A protein surface that mixes arginines, exposed backbone and small hydrophobic patches asks three things of a binder at once: to accommodate charge, to replace hydrogen bonds with water, and to cover nonpolar atoms. The site considered here, on a GntR helix-turn-helix regulatory protein from Caldicellulosiruptor, is such a surface.

Target sequence: MLKLVISQMSNQPIYEQIKNQIKKQIIEGSLKAGDGLPSIRVLAKELNVSVITTKRAYEELEKEGFIVTVPARRTFVAGIDREKISTLGLQEIENDLKAIVQKAKILGVDLKKLLETIERLYKGEEGQR

Starting nanobody: QVQLQESGGGLVQAGGSLRLSCAASGRGFGRLNSGWFRQAPGKEREFVATISWSDGSTYYTDSVKGRFTISRDNAKNTVYLQMNSLKPDDTAVYYCAAFPDDDDDDPYSYKKQYWGQGTQVTVSS

Structure prediction before any mutation:
Amino acid sequence: MLKLVISQMSNQPIYEQIKNQIKKQIIEGSLKAGDGLPSIRVLAKELNVSVITTKRAYEELEKEGFIVTVPARRTFVAGIDREKISTLGLQEIENDLKAIVQKAKILGVDLKKLLETIERLYKGEEGQR
Amino acid sequence: QVQLQESGGGLVQAGGSLRLSCAASGRGFGRLNSGWFRQAPGKEREFVATISWSDGSTYYTDSVKGRFTISRDNAKNTVYLQMNSLKPDDTAVYYCAAFPDDDDDDPYSYKKQYWGQGTQVTVSS
Repeated sequence: MLKLVISQMSNQPIYEQIKNQIKKQIIEGSLKAGDGLPSIRVLAKELNVSVITTKRAYEELEKEGFIVTVPARRTFVAGIDREKISTLGLQEIENDLKAIVQKAKILGVDLKKLLETIERLYKGEEGQR
Repeated sequence: QVQLQESGGGLVQAGGSLRLSCAASGRGFGRLNSGWFRQAPGKEREFVATISWSDGSTYYTDSVKGRFTISRDNAKNTVYLQMNSLKPDDTAVYYCAAFPDDDDDDPYSYKKQYWGQGTQVTVSS
């Protein structure tokens, strides 16, 4: 059975909790390509959430390539394309960087300072020795 | 109880064609959707194509669109995958699958699925 734990106390929206837990189970291999997933209605009933919430979670998972919905019939795990996952991850990182760069320009943070900050943050775990 | 058996795999040159068959035996195949999955060496299994039992509608993964065609012969309880313009990247074990529609009155319907044993397709450059 698909195992989802939804917290009303989390800062994360419920649809995002659903999405991330399914994604994690696919990446970890506990959900394999071809495994069936509950319909959005069945999942909404099981989690005691709206169908709008489960629909949004599935739509985002499908957009990211983790699941496939055959209309009116079945949702199932599509498989993991590790290269596609890396490409989508880089696109998300680039989008976040665009927002950070725009904010830096507005605040007058120069490029050299921004690059030094990124390098420090990237190396932060190594600085804890 | 449905049993699935793939056939038609083999060695083919790049640019060539191959037709896979999946013969179903047992009761109830006529109301099951059908699909193909594949697993390349060193990679995880991935979705290829599906066909609906009810209206024959099809859905394909992007990498095979325009080259592969799934079809179904209900009189023979057989599903086919016509693979054209084959590439070395299509080399894999191809698995047939069958599954019922979702049933909102049966919360476990999504767990019902049947698999064949697989057939090897090798595309040489």

All structures and binding outcomes here are computed predictions, and none comes from an experiment. Numbering runs sequentially along each chain, not by an antibody scheme. Substitutions are always in the binder, and each mutant is made from and compared with the current lead, initially the starting nanobody.

The first mutant combines Y59F in CDR2 with Y110A in CDR3. Y59 rests on target V68, while Y110 covers target G36, L37 and P38 and hydrogen bonds through its backbone to target R74. The model rates the mutant less likely to bind. It finds no reliable pose, plausibly because alanine cannot replace the broad ring, though the two substitutions are not separated.

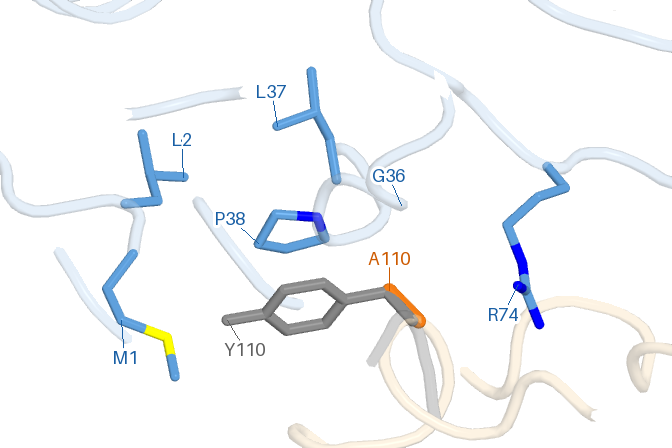
Y110A beside target G36, L37, P38 and R74, with the old side chain gray, the new one orange and target residues blue. Only one of the repeated predictions is pictured each time, with dashes for its possible hydrogen bonds; only those that persist from model to model count as bonds in the text.

S109A and K111G both alter CDR3, where the S109 backbone bonds to target R74 and K111 lies against target M1. This mutant is more likely to bind, by the model, and becomes the current lead. A109 keeps the bond, which needs no hydroxyl, and G111 makes no stable contact. Removing a positive charge near an arginine-rich site may help.

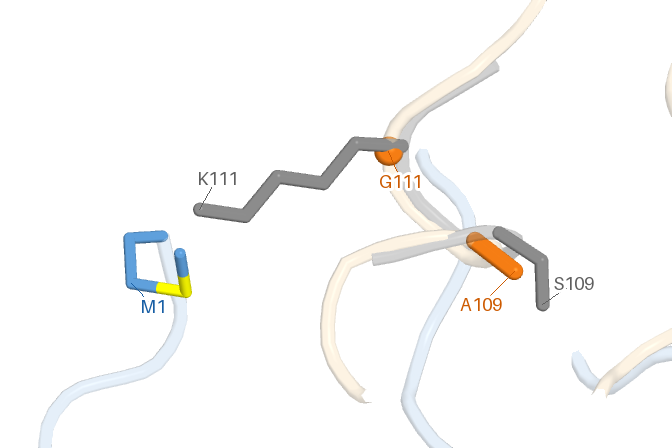
S109A and K111G, with target M1.

S57G and D103Y change residues that only graze target R73 and V42, respectively. Predicted binding becomes far less likely, and no dependable pose emerges. Such faint contacts do not explain so large a drop.

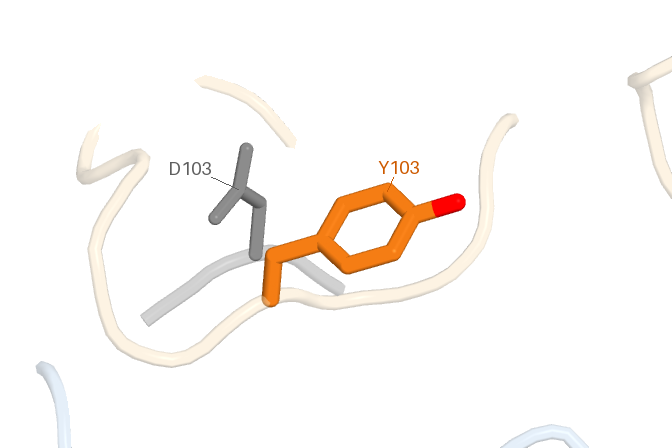
D103Y, with no target residue near enough to draw.

D102E lengthens a CDR3 aspartate that touches target S39, shares a backbone hydrogen bond with target R73 and forms a salt bridge with target R74. The model finds binding about as likely as before, and the lead stays. E102 lies against all three residues without either polar link, so added packing may offset their loss.

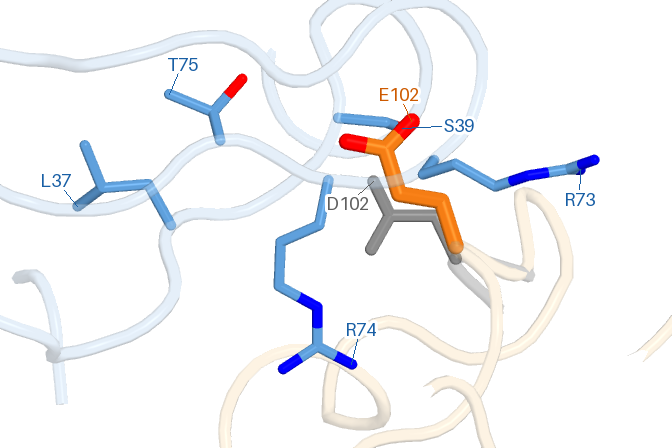
D102E among target S39, R73 and R74.

D102Y replaces the same aspartate, while Y108A removes a ring with no stable target contact. The predicted likelihood of binding is essentially unchanged, and neither is kept. Y102 bonds to the backbone of target L37 and T75 and packs broadly, but binder A109 and Q113 lose their hydrogen bonds to target R74. Gains and losses appear to cancel.

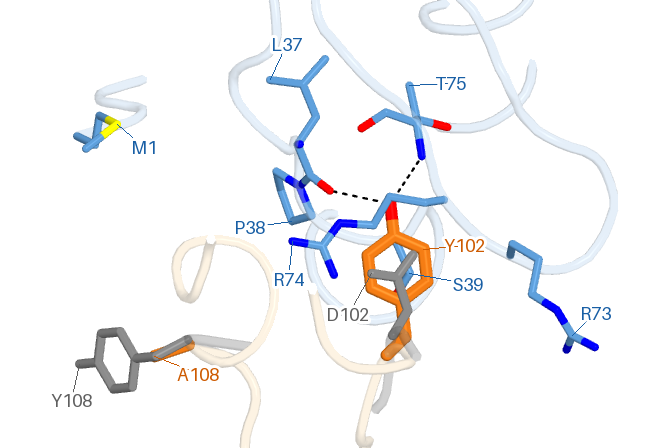
D102Y and Y108A, with target L37, S39, R73, R74 and T75.

N33D changes a CDR1 residue that brushes target R73, and Y110W enlarges the ring lying over target G36 to P38. By the model, the pair is far less likely to bind. The complex cannot be placed with confidence; perhaps the indole is too bulky for that stretch.

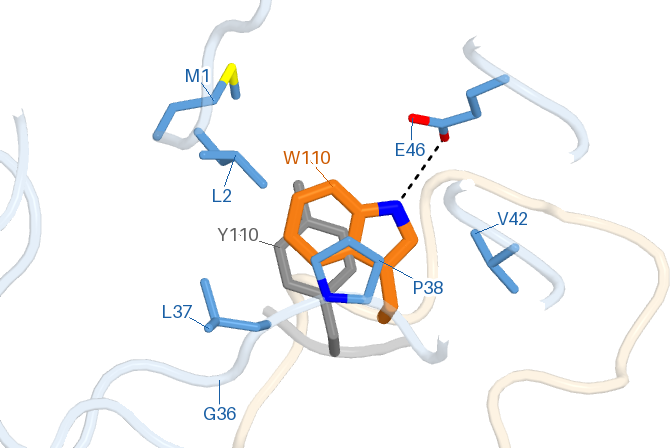
Y110W near target L2, G36, L37 and P38.

N33Q and S57N alter two residues at the fringe of target R73. The mutant comes out less likely to bind in the model. Q33 now reaches target V70 and R73, N57 has no lasting contact, and binder S52 loses its hydrogen bond to that arginine. The longer glutamine may disturb an existing polar arrangement.

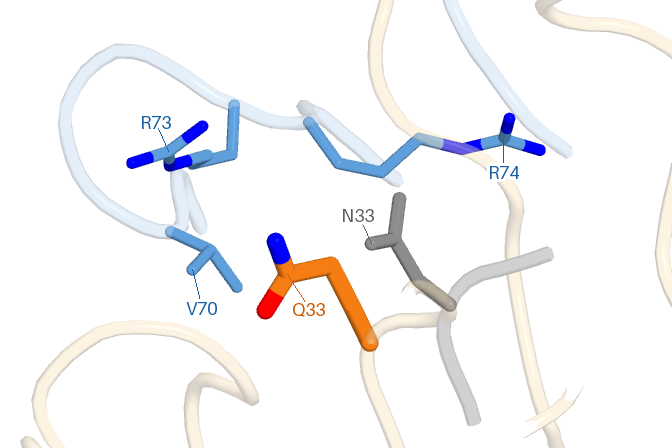
N33Q beside target V70, R73 and R74.

S52T adds a methyl group to the CDR2 serine that bonds to target R73, and Y108V replaces a residue without a steady partner. The model judges binding far less likely and offers no trustworthy pose. Threonine keeps the hydroxyl, but its branch might crowd the arginine; valine could also reshape CDR3.

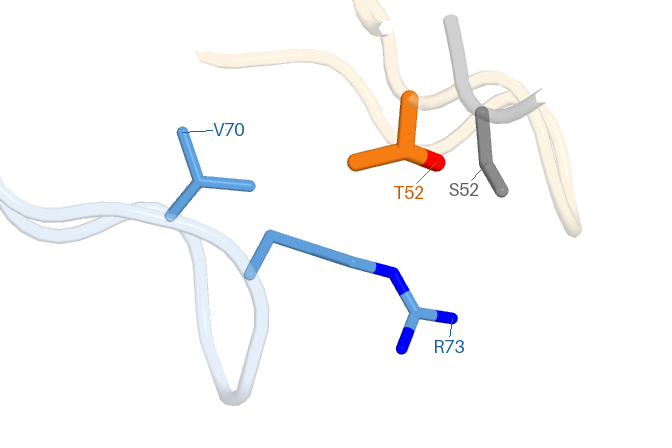
S52T next to target V70 and R73.

Y59Q comes with Q113F. In the current lead, Y59 covers target V70 and P71, while Q113 in CDR3 bonds to target R74 and the backbone of target G34 and G36. This mutant is predicted to be far less likely to bind. Its pose is uncertain, but a phenyl ring cannot make the amide's hydrogen bonds, which is one probable cost.

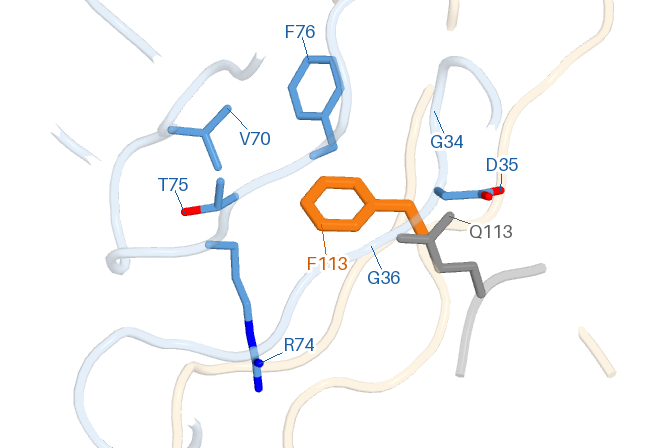
Q113F among target G34, G36, R74 and F76.

P100T and D101Q change CDR3 neighbors: the P100 backbone bonds to target R74, and D101 forms a salt bridge with target R73. Binding is much less likely, according to the model, with no convincing pose. Losing proline's rigidity and aspartate's charge together may loosen the grip on both arginines.

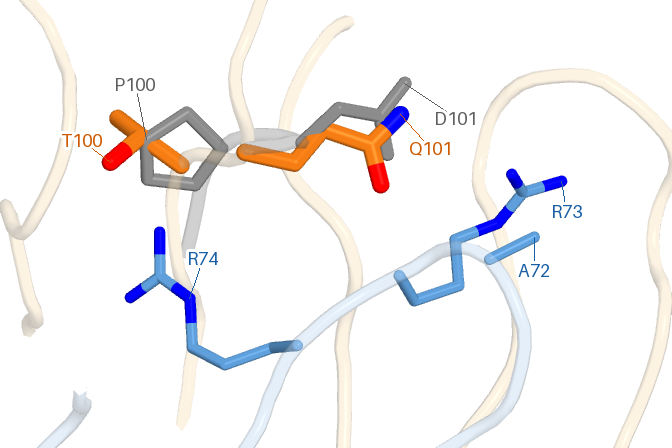
P100T and D101Q laid onto the earlier design's pose, with target A72, R73 and R74.

F99I removes a CDR3 ring resting on target R74 and F76, while D102N neutralizes the aspartate paired with that arginine. The model makes this mutant far less likely to bind and cannot place it reliably. A flat ring probably suits guanidinium and phenyl neighbors better than a branched chain, although the lost charge may also count.

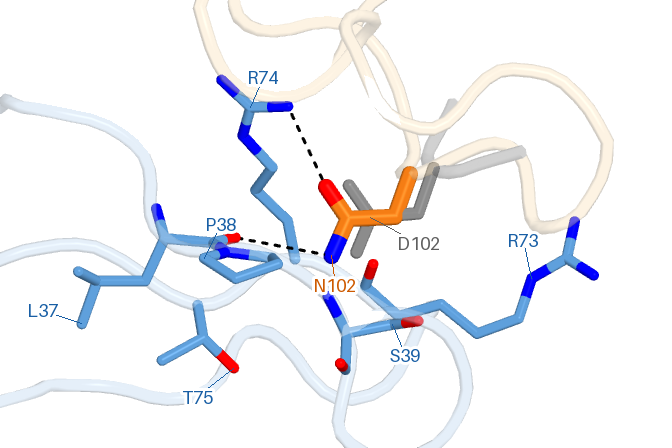
D102N near target S39, R73 and R74.

G111L puts a side chain on a glycine that has no stable target contact. The mutant is more likely to bind, by the model, and takes over as the current lead. L111 shows no stable contact either, so the interface does not explain the gain. Leucine may restrict the loop's flexibility.

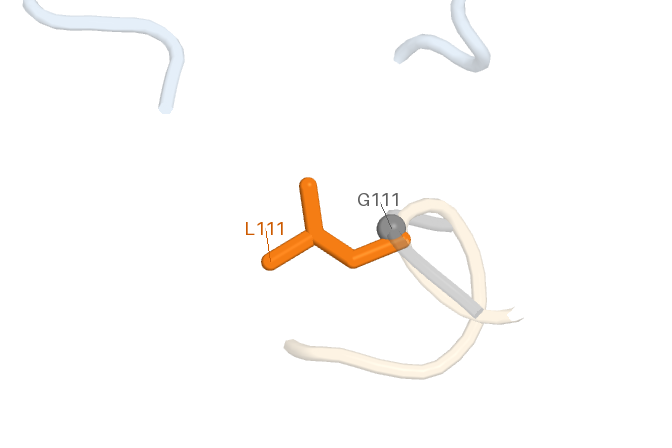
G111L, with no target residue within drawing distance.

G30S and N33D both lie in CDR1, where G30 has no steady partner and N33 skims target R73. Predicted binding becomes more likely, and both pass into the current lead. S30 remains unengaged, while D33 forms a salt bridge with target R73; binder D55 and D102 lose theirs to target R73 and R74. The new ion pair may be better placed. It also suggests that N33D alone did not cause the earlier drop with Y110W.

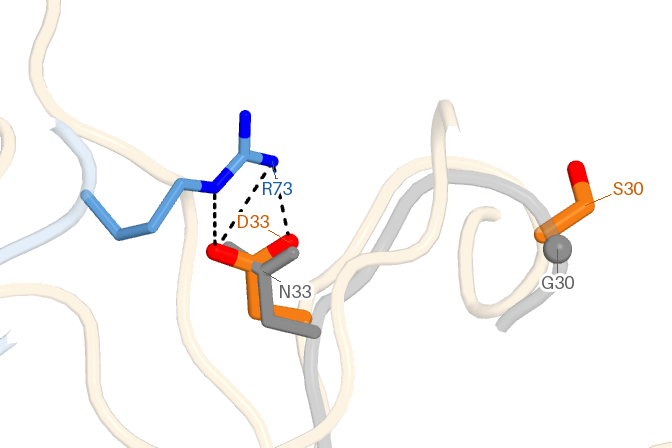
N33D and G30S, with target R73.

D33N and L111K replace that aspartate and the leucine, which in this lead touches target M1. The model considers the result far less likely to bind. N33 has no lasting contact, whereas K111 still reaches target M1. Both substitutions make the binder more positive, which probably suits this basic site poorly.

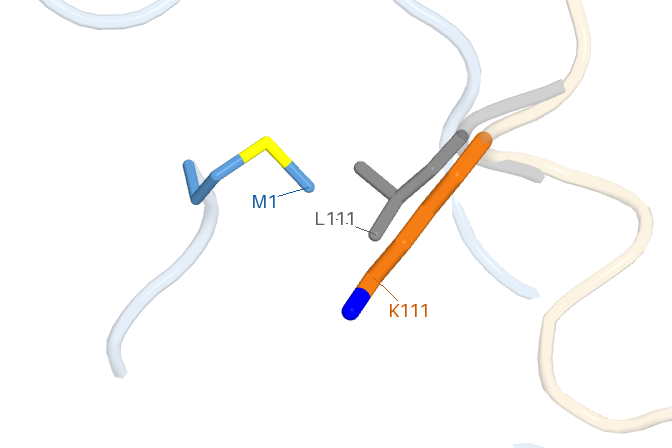
L111K beside target M1.

D106Q and Y108W alter CDR3 residues in marginal contact with target V42 and M1, respectively. The computed likelihood of binding falls sharply, and no clear pose remains. The old contacts offer little explanation; lost negative charge or a change in loop shape might contribute.

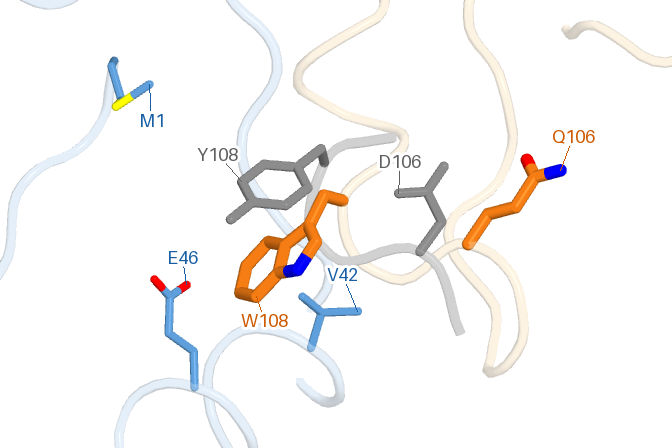
Y108W and D106Q, with target M1, V42 and E46.

D102E is now paired with Y110H. D102 contacts target S39 and R73; Y110 covers target G36 to P38 and bonds to target R74 and the backbone of target L2. This pair is less likely to bind, by the model. H110 keeps the packing but neither bond, and E102 loses its backbone bond to target R73. Since D102E alone was neutral in an earlier lead, histidine is the likelier cause.

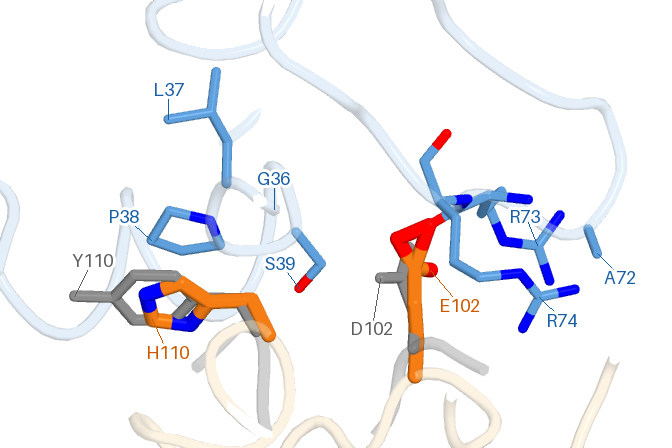
Y110H and D102E, with target G36 to S39, R73 and R74.

Y59F removes a hydroxyl from the ring on target V70 and P71, and F99Y adds one to the ring on target R74 and F76. The model finds this mutant more likely to bind, making it the current lead. Both rings keep their partners, and binder T50 gains contact with target V70. Phenylalanine may fit the nonpolar patch better, but neither substitution is tested alone.

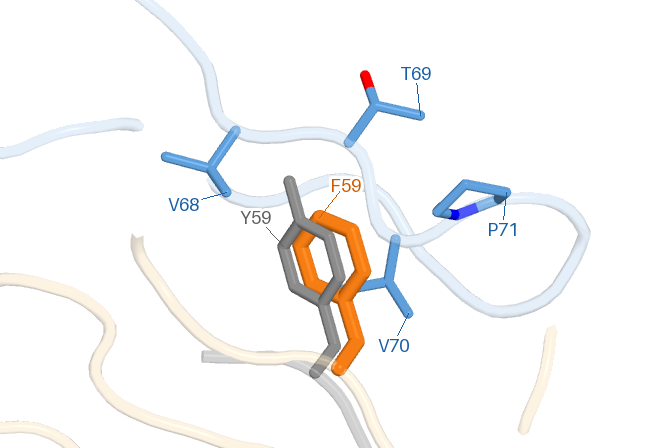
Y59F beside target V68, V70 and P71.

D33N and Y99F change the aspartate paired with target R73 and the tyrosine on target R74 and F76. Binding is less likely in the model, so the lead stands. F99 keeps the same partners, while N33 only grazes the arginine, pointing to the lost salt bridge as a probable cause.

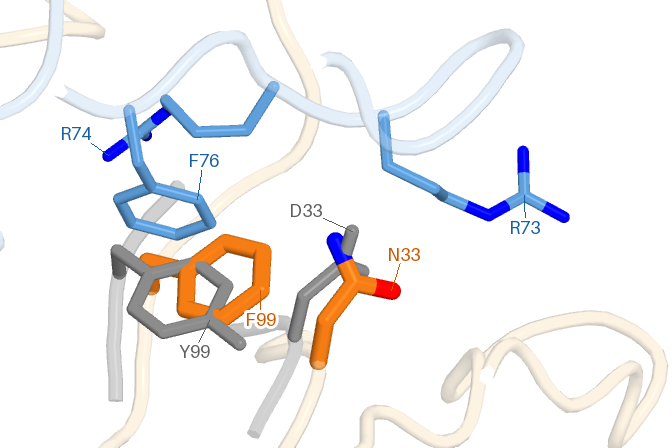
Y99F and D33N, with target R73, R74 and F76.

The best design overall carries G30S, N33D, Y59F, F99Y, S109A and K111L. By the model, it is far more likely to bind than the starting nanobody, and its interface is predicted with confidence.

Final sequence: QVQLQESGGGLVQAGGSLRLSCAASGRGFSRLDSGWFRQAPGKEREFVATISWSDGSTFYTDSVKGRFTISRDNAKNTVYLQMNSLKPDDTAVYYCAAYPDDDDDDPYAYLKQYWGQGTQVTVSS

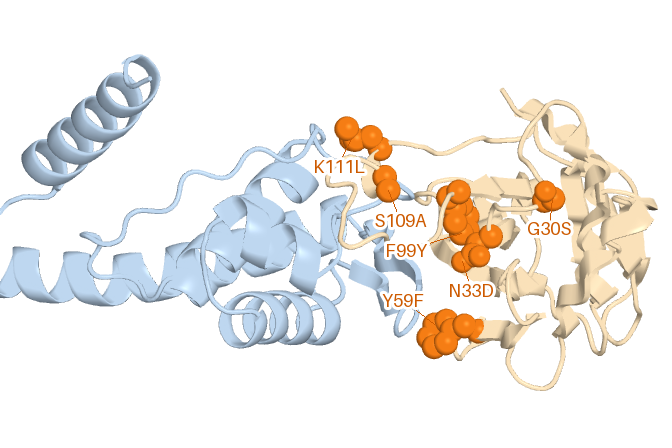
The final complex, with the target pale blue, the binder pale orange and side chains that differ from the start as orange spheres.

The predictions favor a binder that surrounds target R73 with carboxylates and small hydroxyl groups, here D33, D101, S52 and S54, and pairs D104 with target R41. Target R74 is held largely by the binder backbone at positions 100, 109, 110 and 112, together with Q113, which also bonds to the target's exposed backbone.

Around this polar center they favor aromatic rings: F59 on target V70 and P71, Y99 on target R74 and F76, and Y110 across target G36 to P38. The framework contributes F37, F47 and W115 for packing, and E44 for a salt bridge with target R82. Binder position 111 does better with leucine than glycine, and position 102 tolerates glutamate or tyrosine.

They generally disfavor making the binder more positive, resizing Y110, or replacing S52, P100 or Q113. These cautions come from paired substitutions, so each is an inference about the individual position.